# Nanobody design against a bacterial putative heavy-metal chelation domain-containing protein

Target sequence: MSIMTEIRDMALSLAVDHPIPKIAGIVLPPFQPGEQECEDCRFMAMALEGGAAGLSYLLLPDDSADDYRRLSPQAFVGARPERYAEDFGGSDPVRNMLGLAAINAICQQVMRLTDGVPETAADSIGLMEIRDHDRVGMVGFFPPLFKYLHGSGAELVIVEKNPQLVDRYPNLPVTLDITQLKSCTKILCTSTTVLNGTLDEVLAQCRSAEHISVLGPTAGYFPDPLFARGVDVLGGRYVDDGFLLLKLIAEGKRWGGATRKLCFQKPR

Starting nanobody, numbered sequentially along the chain: QVQLQESGGGLVQAGGSLRLSCAASGSIISLYIVTWYRQAPGKQREWVATMLSDGSTDYASSVEGRFTLSRDNAKNTVYLQMNSLKPEDTAVYYCNLYRLGLNYWGQGTQVTVSS

Computed backbone of the complex, before any changes:
Amino acid sequence: MSIMTEIRDMALSLAVDHPIPKIAGIVLPPFQPGEQECEDCRFMAMALEGGAAGLSYLLLPDDSADDYRRLSPQAFVGARPERYAEDFGGSDPVRNMLGLAAINAICQQVMRLTDGVPETAADSIGLMEIRDHDRVGMVGFFPPLFKYLHGSGAELVIVEKNPQLVDRYPNLPVTLDITQLKSCTKILCTSTTVLNGTLDEVLAQCRSAEHISVLGPTAGYFPDPLFARGVDVLGGRYVDDGFLLLKLIAEGKRWGGATRKLCFQKPR
Amino acid sequence: QVQLQESGGGLVQAGGSLRLSCAASGSIISLYIVTWYRQAPGKQREWVATMLSDGSTDYASSVEGRFTLSRDNAKNTVYLQMNSLKPEDTAVYYCNLYRLGLNYWGQGTQVTVSS
Repeated sequence: MSIMTEIRDMALSLAVDHPIPKIAGIVLPPFQPGEQECEDCRFMAMALEGGAAGLSYLLLPDDSADDYRRLSPQAFVGARPERYAEDFGGSDPVRNMLGLAAINAICQQVMRLTDGVPETAADSIGLMEIRDHDRVGMVGFFPPLFKYLHGSGAELVIVEKNPQLVDRYPNLPVTLDITQLKSCTKILCTSTTVLNGTLDEVLAQCRSAEHISVLGPTAGYFPDPLFARGVDVLGGRYVDDGFLLLKLIAEGKRWGGATRKLCFQKPR
Repeated sequence: QVQLQESGGGLVQAGGSLRLSCAASGSIISLYIVTWYRQAPGKQREWVATMLSDGSTDYASSVEGRFTLSRDNAKNTVYLQMNSLKPEDTAVYYCNLYRLGLNYWGQGTQVTVSS
């Protein structure tokens, strides 16, 4: 069973066991294919009645642009978020985007109801405890990691899938070869690997790693399926005010103030 | 409501063995990450061993090779078999059940290893 299917099934089970409000609103920023400079501009959100909300990311191929633009935010109001969560793990990128937002909204509603939110967000990258002898594998690009490498003997390898990104960072150790993760002792992986369905492939290369972190704003669900796969830390964003979040995204403003860090650590 | 009870502690001579039990009620123990911790007086609580829901296990280096986790689903219980016990293993041992952001703790069971 894929990680996507397990996360979907977890959220649907939670929606059976807990009262989940209807969708109060959704925000869908403009989709600009090929634009890479403004990553914050590629987040959408779904808010439930009462203010719980879920982020998702516009990880869409160019040929999905028309399907995305045909979405009407008003059509979502009053629907149950489970209706969209059911689609997660399928082949449709727009349905996966919507499904993840719904999954995050459901999980964060349950976190509110059960007091299942971890205490004050920890420094997610600091929890990796990088030492001089470590070889750190980065899947995705995390500039904050560099301060933890400064003054240490730790090695870095950055695994990317896009050959054009190798040229963009000529002074960084970027590779297209995912098997370079096999020798890494510490792994930092973007949560977008859950959304694009590549996390299981990444984790298959990381079986000997001492520590695996999966980080990104779309990791707003419970960590249990990832802990079962050897992930030690899941870090994302908890939405404090879903209506403010929708407003800020709609206005093209920085939205971090509507959220706080969400950091789950595997029991050790 | 999920509850758990540790048992099996006691006084044992160095080199001896004990088996601790973590019995759950109100839910199925195989749904949880089950973790044993220990705390000696005046010291911080330390991790001992973890069993994931799929039954896979991991151990602290100080106990690896001497301690073994197992699970009996029919009794809804996880066991910690402790062999070759040392005076340094003397502590209160706590079982933790984790699922979906929630942690459940027992009251602990005392293990005392005399030389």

All structures and binding outcomes here are computed predictions, untested by experiment.

1. T35N+R99K was predicted to be strongly deleterious relative to the starting nanobody, which remained the parent sequence. T35 in CDR1 had only grazed target P267, as had R99 in CDR3 with target D224. The variant could not be placed reliably on the target, a loss that such light contacts did not explain.

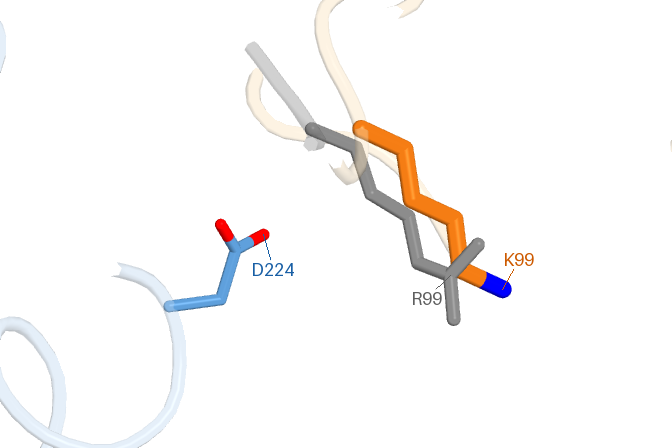
R99K near target D224, with the old side chain in gray, the new one in orange and target residues in blue. In every panel, a dashed line is a polar contact in that particular model; the text goes by what most predictions agree on, which may be fewer bonds.

2. R99K+G101S was predicted to be beneficial, and both CDR3 mutations were carried forward. Lysine, like arginine, only brushed target D224. Glycine had scarcely reached target G116, F222 and F264, whereas serine packed against all three and hydrogen-bonded to the G116 backbone. A small hydroxyl side chain plausibly filled a gap there, although neither mutation was tested alone.

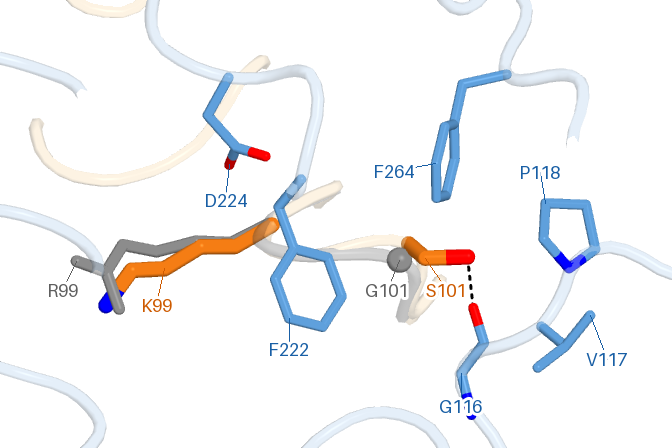
R99K+G101S with target G116, F222, D224 and F264.

3. K99N+L100R was predicted to bind far more weakly than the new parent sequence. In CDR3, K99 had been marginal, but L100 had rested against target M10, F222 and D224, with a backbone hydrogen bond to D224. No dependable pose remained, perhaps because arginine brought a charge to the nonpolar methionine and phenylalanine.

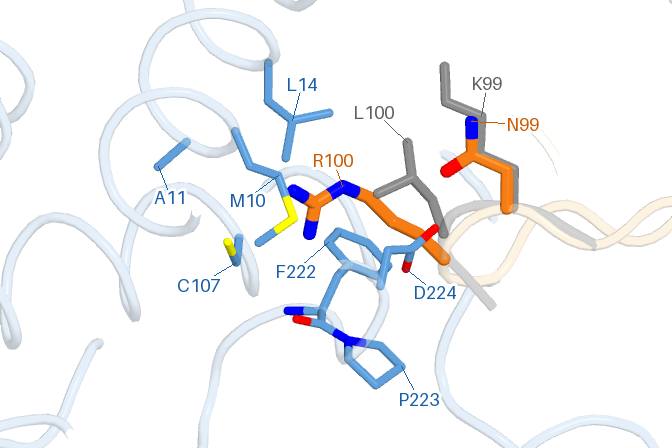
K99N+L100R with target M10, L14, F222 and D224.

4. I33R+L100Y was predicted to be severely damaging. I33 in CDR1 had packed against target F227 and P267, a nonpolar surface that would be expected to suit arginine poorly. Tyrosine simultaneously enlarged the binder side chain facing target M10 and F222. With no credible complex, the two effects could not be separated.

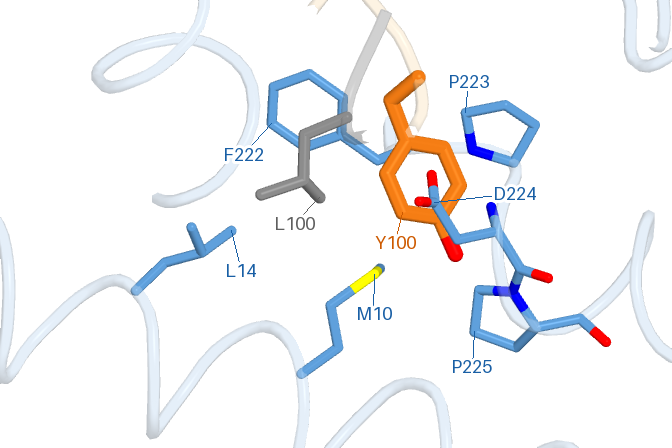
L100Y with target M10, L14, F222 and D224.

5. K99R+S101T was predicted to be highly deleterious and left the binding mode uncertain. The first mutation merely restored the starting arginine near target D224, making threonine the likelier cause. It kept a hydroxyl, but its extra methyl group may have crowded the space between target G116, F222 and F264.

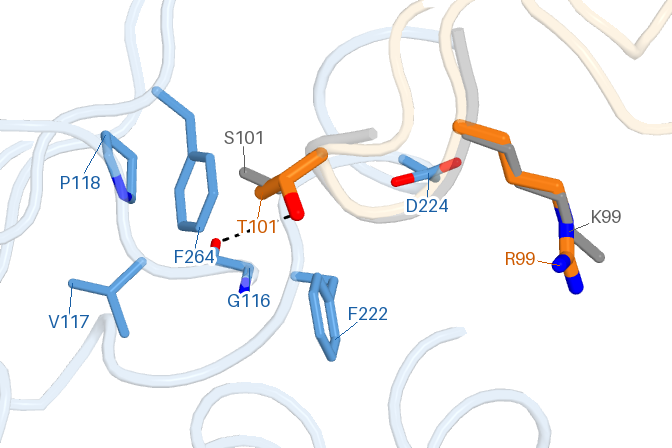
K99R+S101T with target G116, F222, D224 and F264.

6. With T35I+Y98F, the nanobody was predicted to bind much more weakly. Y98 in CDR3 had lain against target F227 and P267, while binder T35 skimmed that proline. Both mutations removed a hydroxyl, yet neither residue had shown a hydrogen bond to the target, so the contacts left the loss of a reliable pose unexplained.

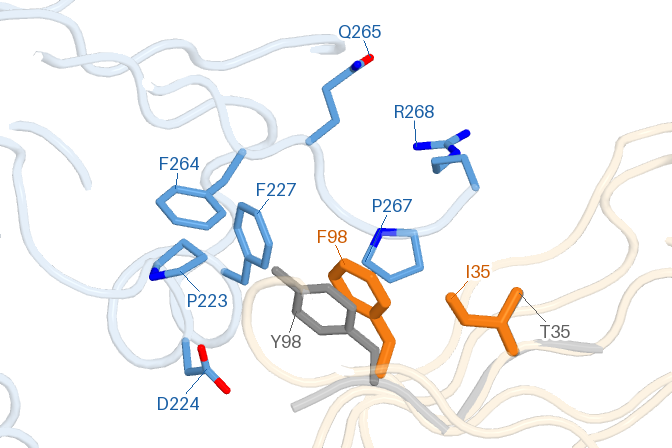
T35I+Y98F with target F227, P267 and R268.

7. I33P+S101G was predicted to be very damaging, and no clear pose emerged. Glycine gave up the serine side chain that had reached the backbone of target G116. Proline replaced the isoleucine lying on target F227 and P267 and could also have distorted the CDR1 backbone. Either change might have contributed.

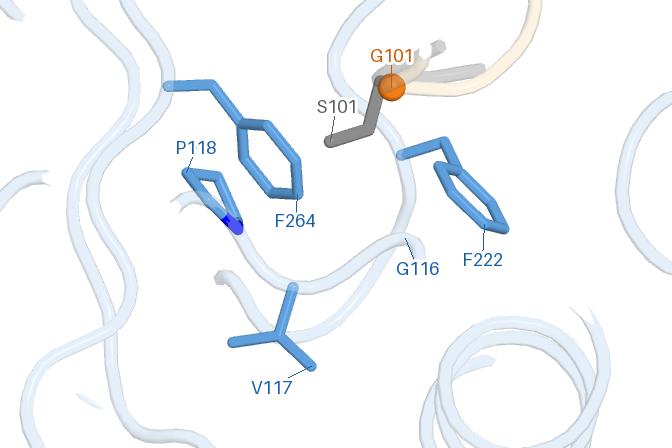
S101G with target G116, F222 and F264.

8. For T35K+S53Y, the predicted effect was strongly deleterious. S53 in CDR2 had made no consistent target contact, and binder T35 only a faint one with target P267. The larger side chains might have obstructed the target's approach, but there was no trustworthy pose in which to check this.

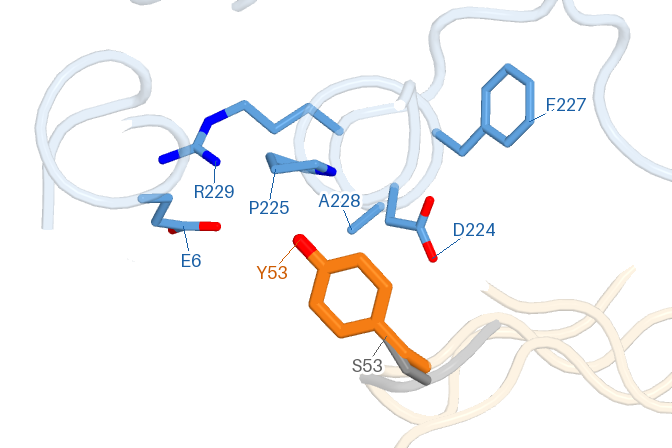
S53Y with target F227, A228 and R229.

9. I33Y+L100M was predicted to weaken binding greatly. It replaced two branched aliphatic side chains, one on target F227 and P267, the other on target M10, F222 and D224. Both replacements could offer nonpolar surface, so the lack of a convincing complex suggested that shape mattered at one or both sites.

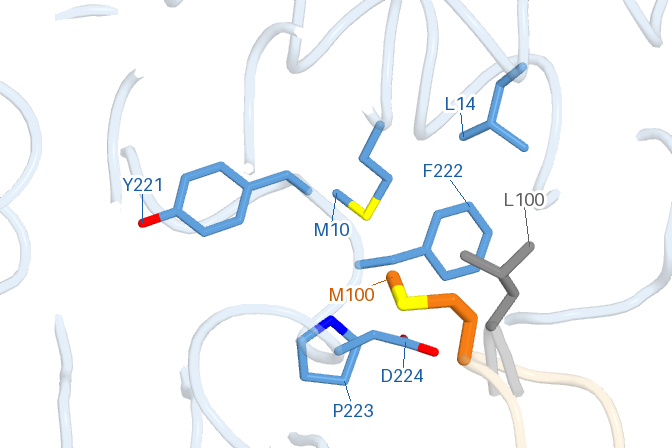
L100M with target M10, L14, F222 and D224.

10. D58P+L100P was predicted to be severely damaging, with no reliable placement. D58 in CDR2 had formed a salt bridge with target R268, which proline could not supply. In CDR3, proline removed the leucine side chain and constrained the backbone that had hydrogen-bonded to target D224. Both were plausible costs.

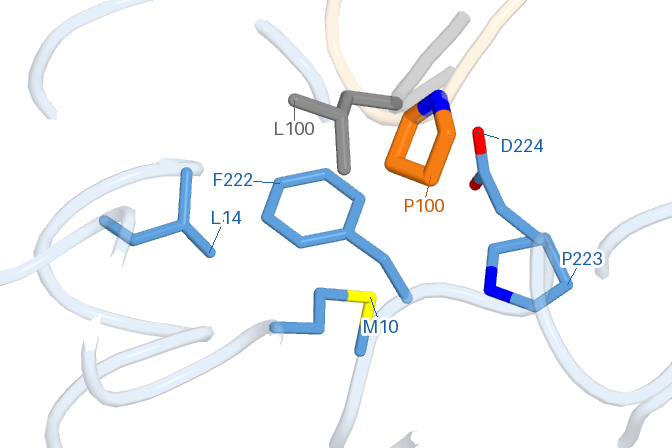
L100P with target M10, F222 and D224.

11. The T50I+S101M variant was predicted to bind far more weakly, and its position on the target was unresolved. T50 in CDR2 had made only glancing contact with target P267. Methionine lacked the hydroxyl that had bonded to target G116 and may have been too long for that site, though its effect was not isolated.

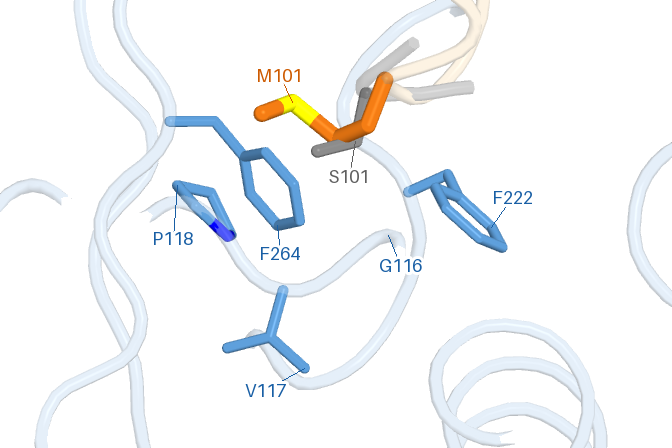
S101M with target G116, P118, F222 and F264.

12. D58T+L102R was predicted to be highly deleterious and yielded no dependable complex. L102 in CDR3 had sat loosely beside target T114, D115 and G116, with little contact to lose. Threonine removed the binder's negative charge opposite target R268, the more evident cost, but the arginine could not be ruled out.

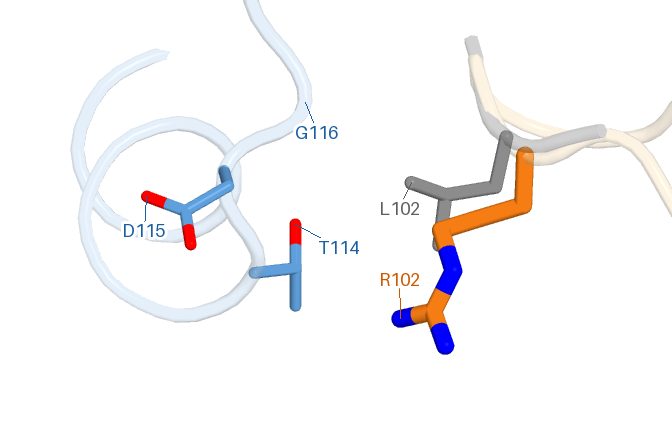
L102R with target T114, D115 and G116.

13. L52F+S101G led to much weaker predicted binding and no settled pose. L52 in CDR2 had lightly touched target F227, A228 and K266, where a rigid ring might have fitted poorly. As in trial 7, glycine also removed the side-chain hydrogen bond to target G116, consistent with a useful role for serine.

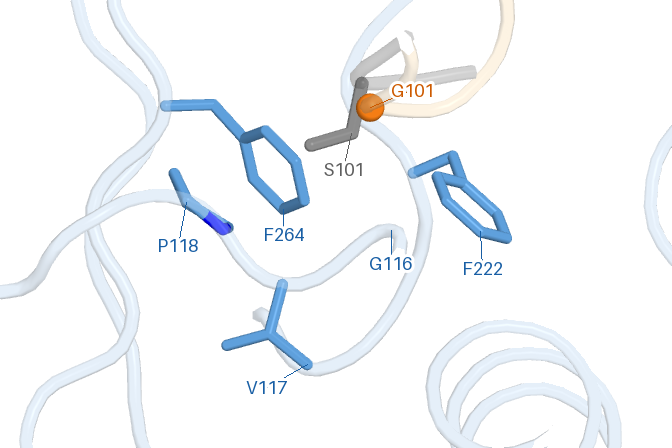
S101G with target G116, V117, F222 and F264.

14. I33L+D58T was predicted to be very damaging, leaving no credible pose. Leucine preserved the size and nonpolar character of binder I33 but changed its branching against target F227 and P267. Threonine again removed the charge paired with target R268, so the trial could not show whether leucine alone was tolerated.

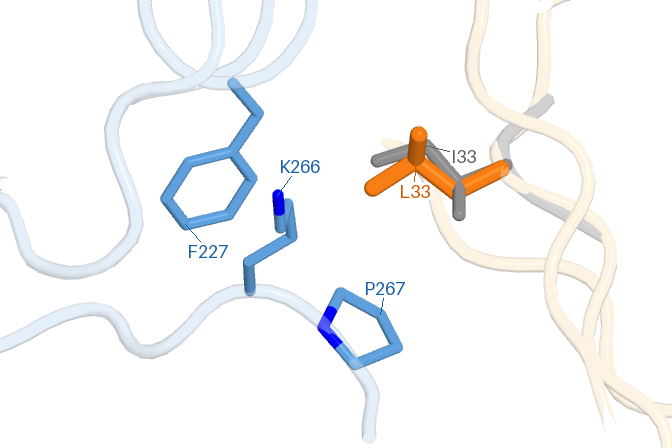
I33L with target F227, K266 and P267.

15. I33F+S101M was predicted to be strongly deleterious. Phenylalanine could in principle have stacked on target F227, and methionine could have met target F222 and F264, but no reliable complex formed in the prediction. Excess bulk at either site, or the missing hydrogen bond to target G116, may have been responsible.

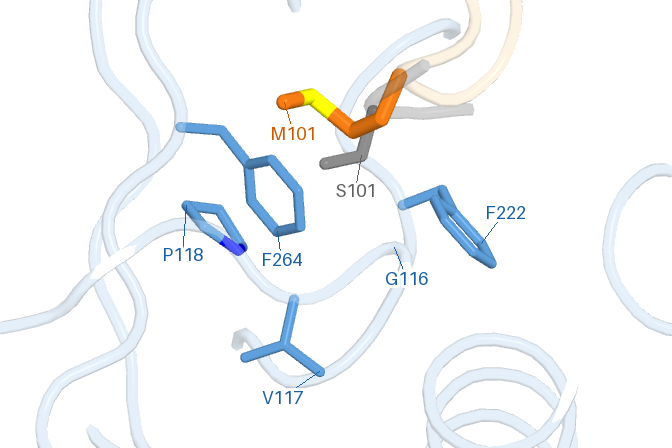
S101M with target G116, F222 and F264.

16. L100Y+L102K was predicted to bind more tightly than the parent sequence, and both CDR3 mutations were kept. Tyrosine retained the packing against target M10, F222 and D224 and the backbone hydrogen bond to D224, while its longer side chain also reached target L14. Lysine packed against target T114, which leucine had only brushed, and binder L52 settled onto target A228. Broader packing probably explained the gain, though neither mutation could be credited alone. The result also pointed to I33R as the likelier problem in trial 4.

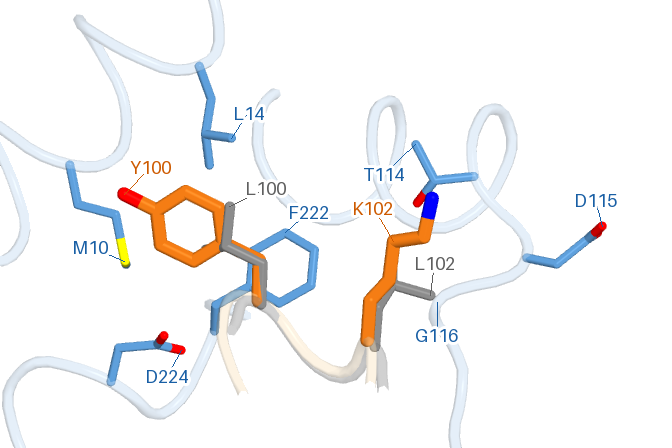
L100Y+L102K with target M10, L14, T114, F222 and D224.

The best design carried R99K+L100Y+G101S+L102K. It was predicted to bind far more tightly than the starting nanobody, with moderate confidence in the modelled interface.

Final sequence: QVQLQESGGGLVQAGGSLRLSCAASGSIISLYIVTWYRQAPGKQREWVATMLSDGSTDYASSVEGRFTLSRDNAKNTVYLQMNSLKPEDTAVYYCNLYKYSKNYWGQGTQVTVSS

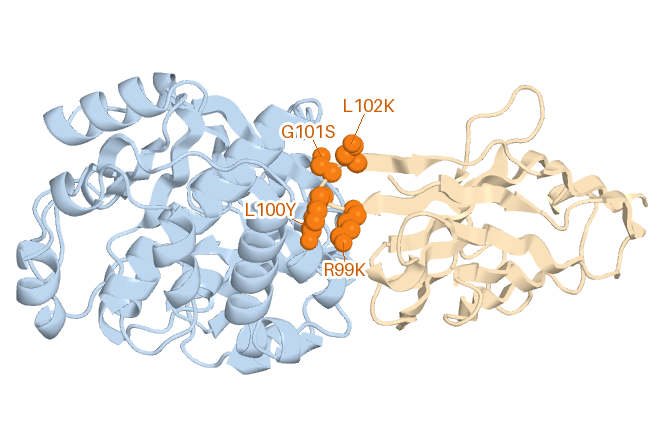
The whole final complex, with the target in pale blue, the binder in pale orange and the mutated side chains as orange spheres.

The predictions favored a CDR3 fitted closely around target F222. At binder position 100, leucine or tyrosine covered target M10 and F222 while the backbone bonded to target D224, and tyrosine extended to target L14. Position 101 favored a small serine that could hydrogen-bond to the backbone of target G116, and lysine at 102 added packing on target T114.

Elsewhere, the favored designs kept the branched I33 and aromatic Y98 against target F227 and P267, with binder L52 beside target A228. Target R268 was held by the acidic D58 and the framework aromatics Y37 and W47 of the binder, with Y37 also bonding to its backbone in the final design.

The predictions argued against replacing binder I33, removing the charge at 58, placing arginine or proline at 100, or making 101 larger or smaller. Variants altered at binder positions 35, 50, 52, 53 and 98 also fared badly. Because every trial paired two mutations, these cautions remain inferences about the individual positions.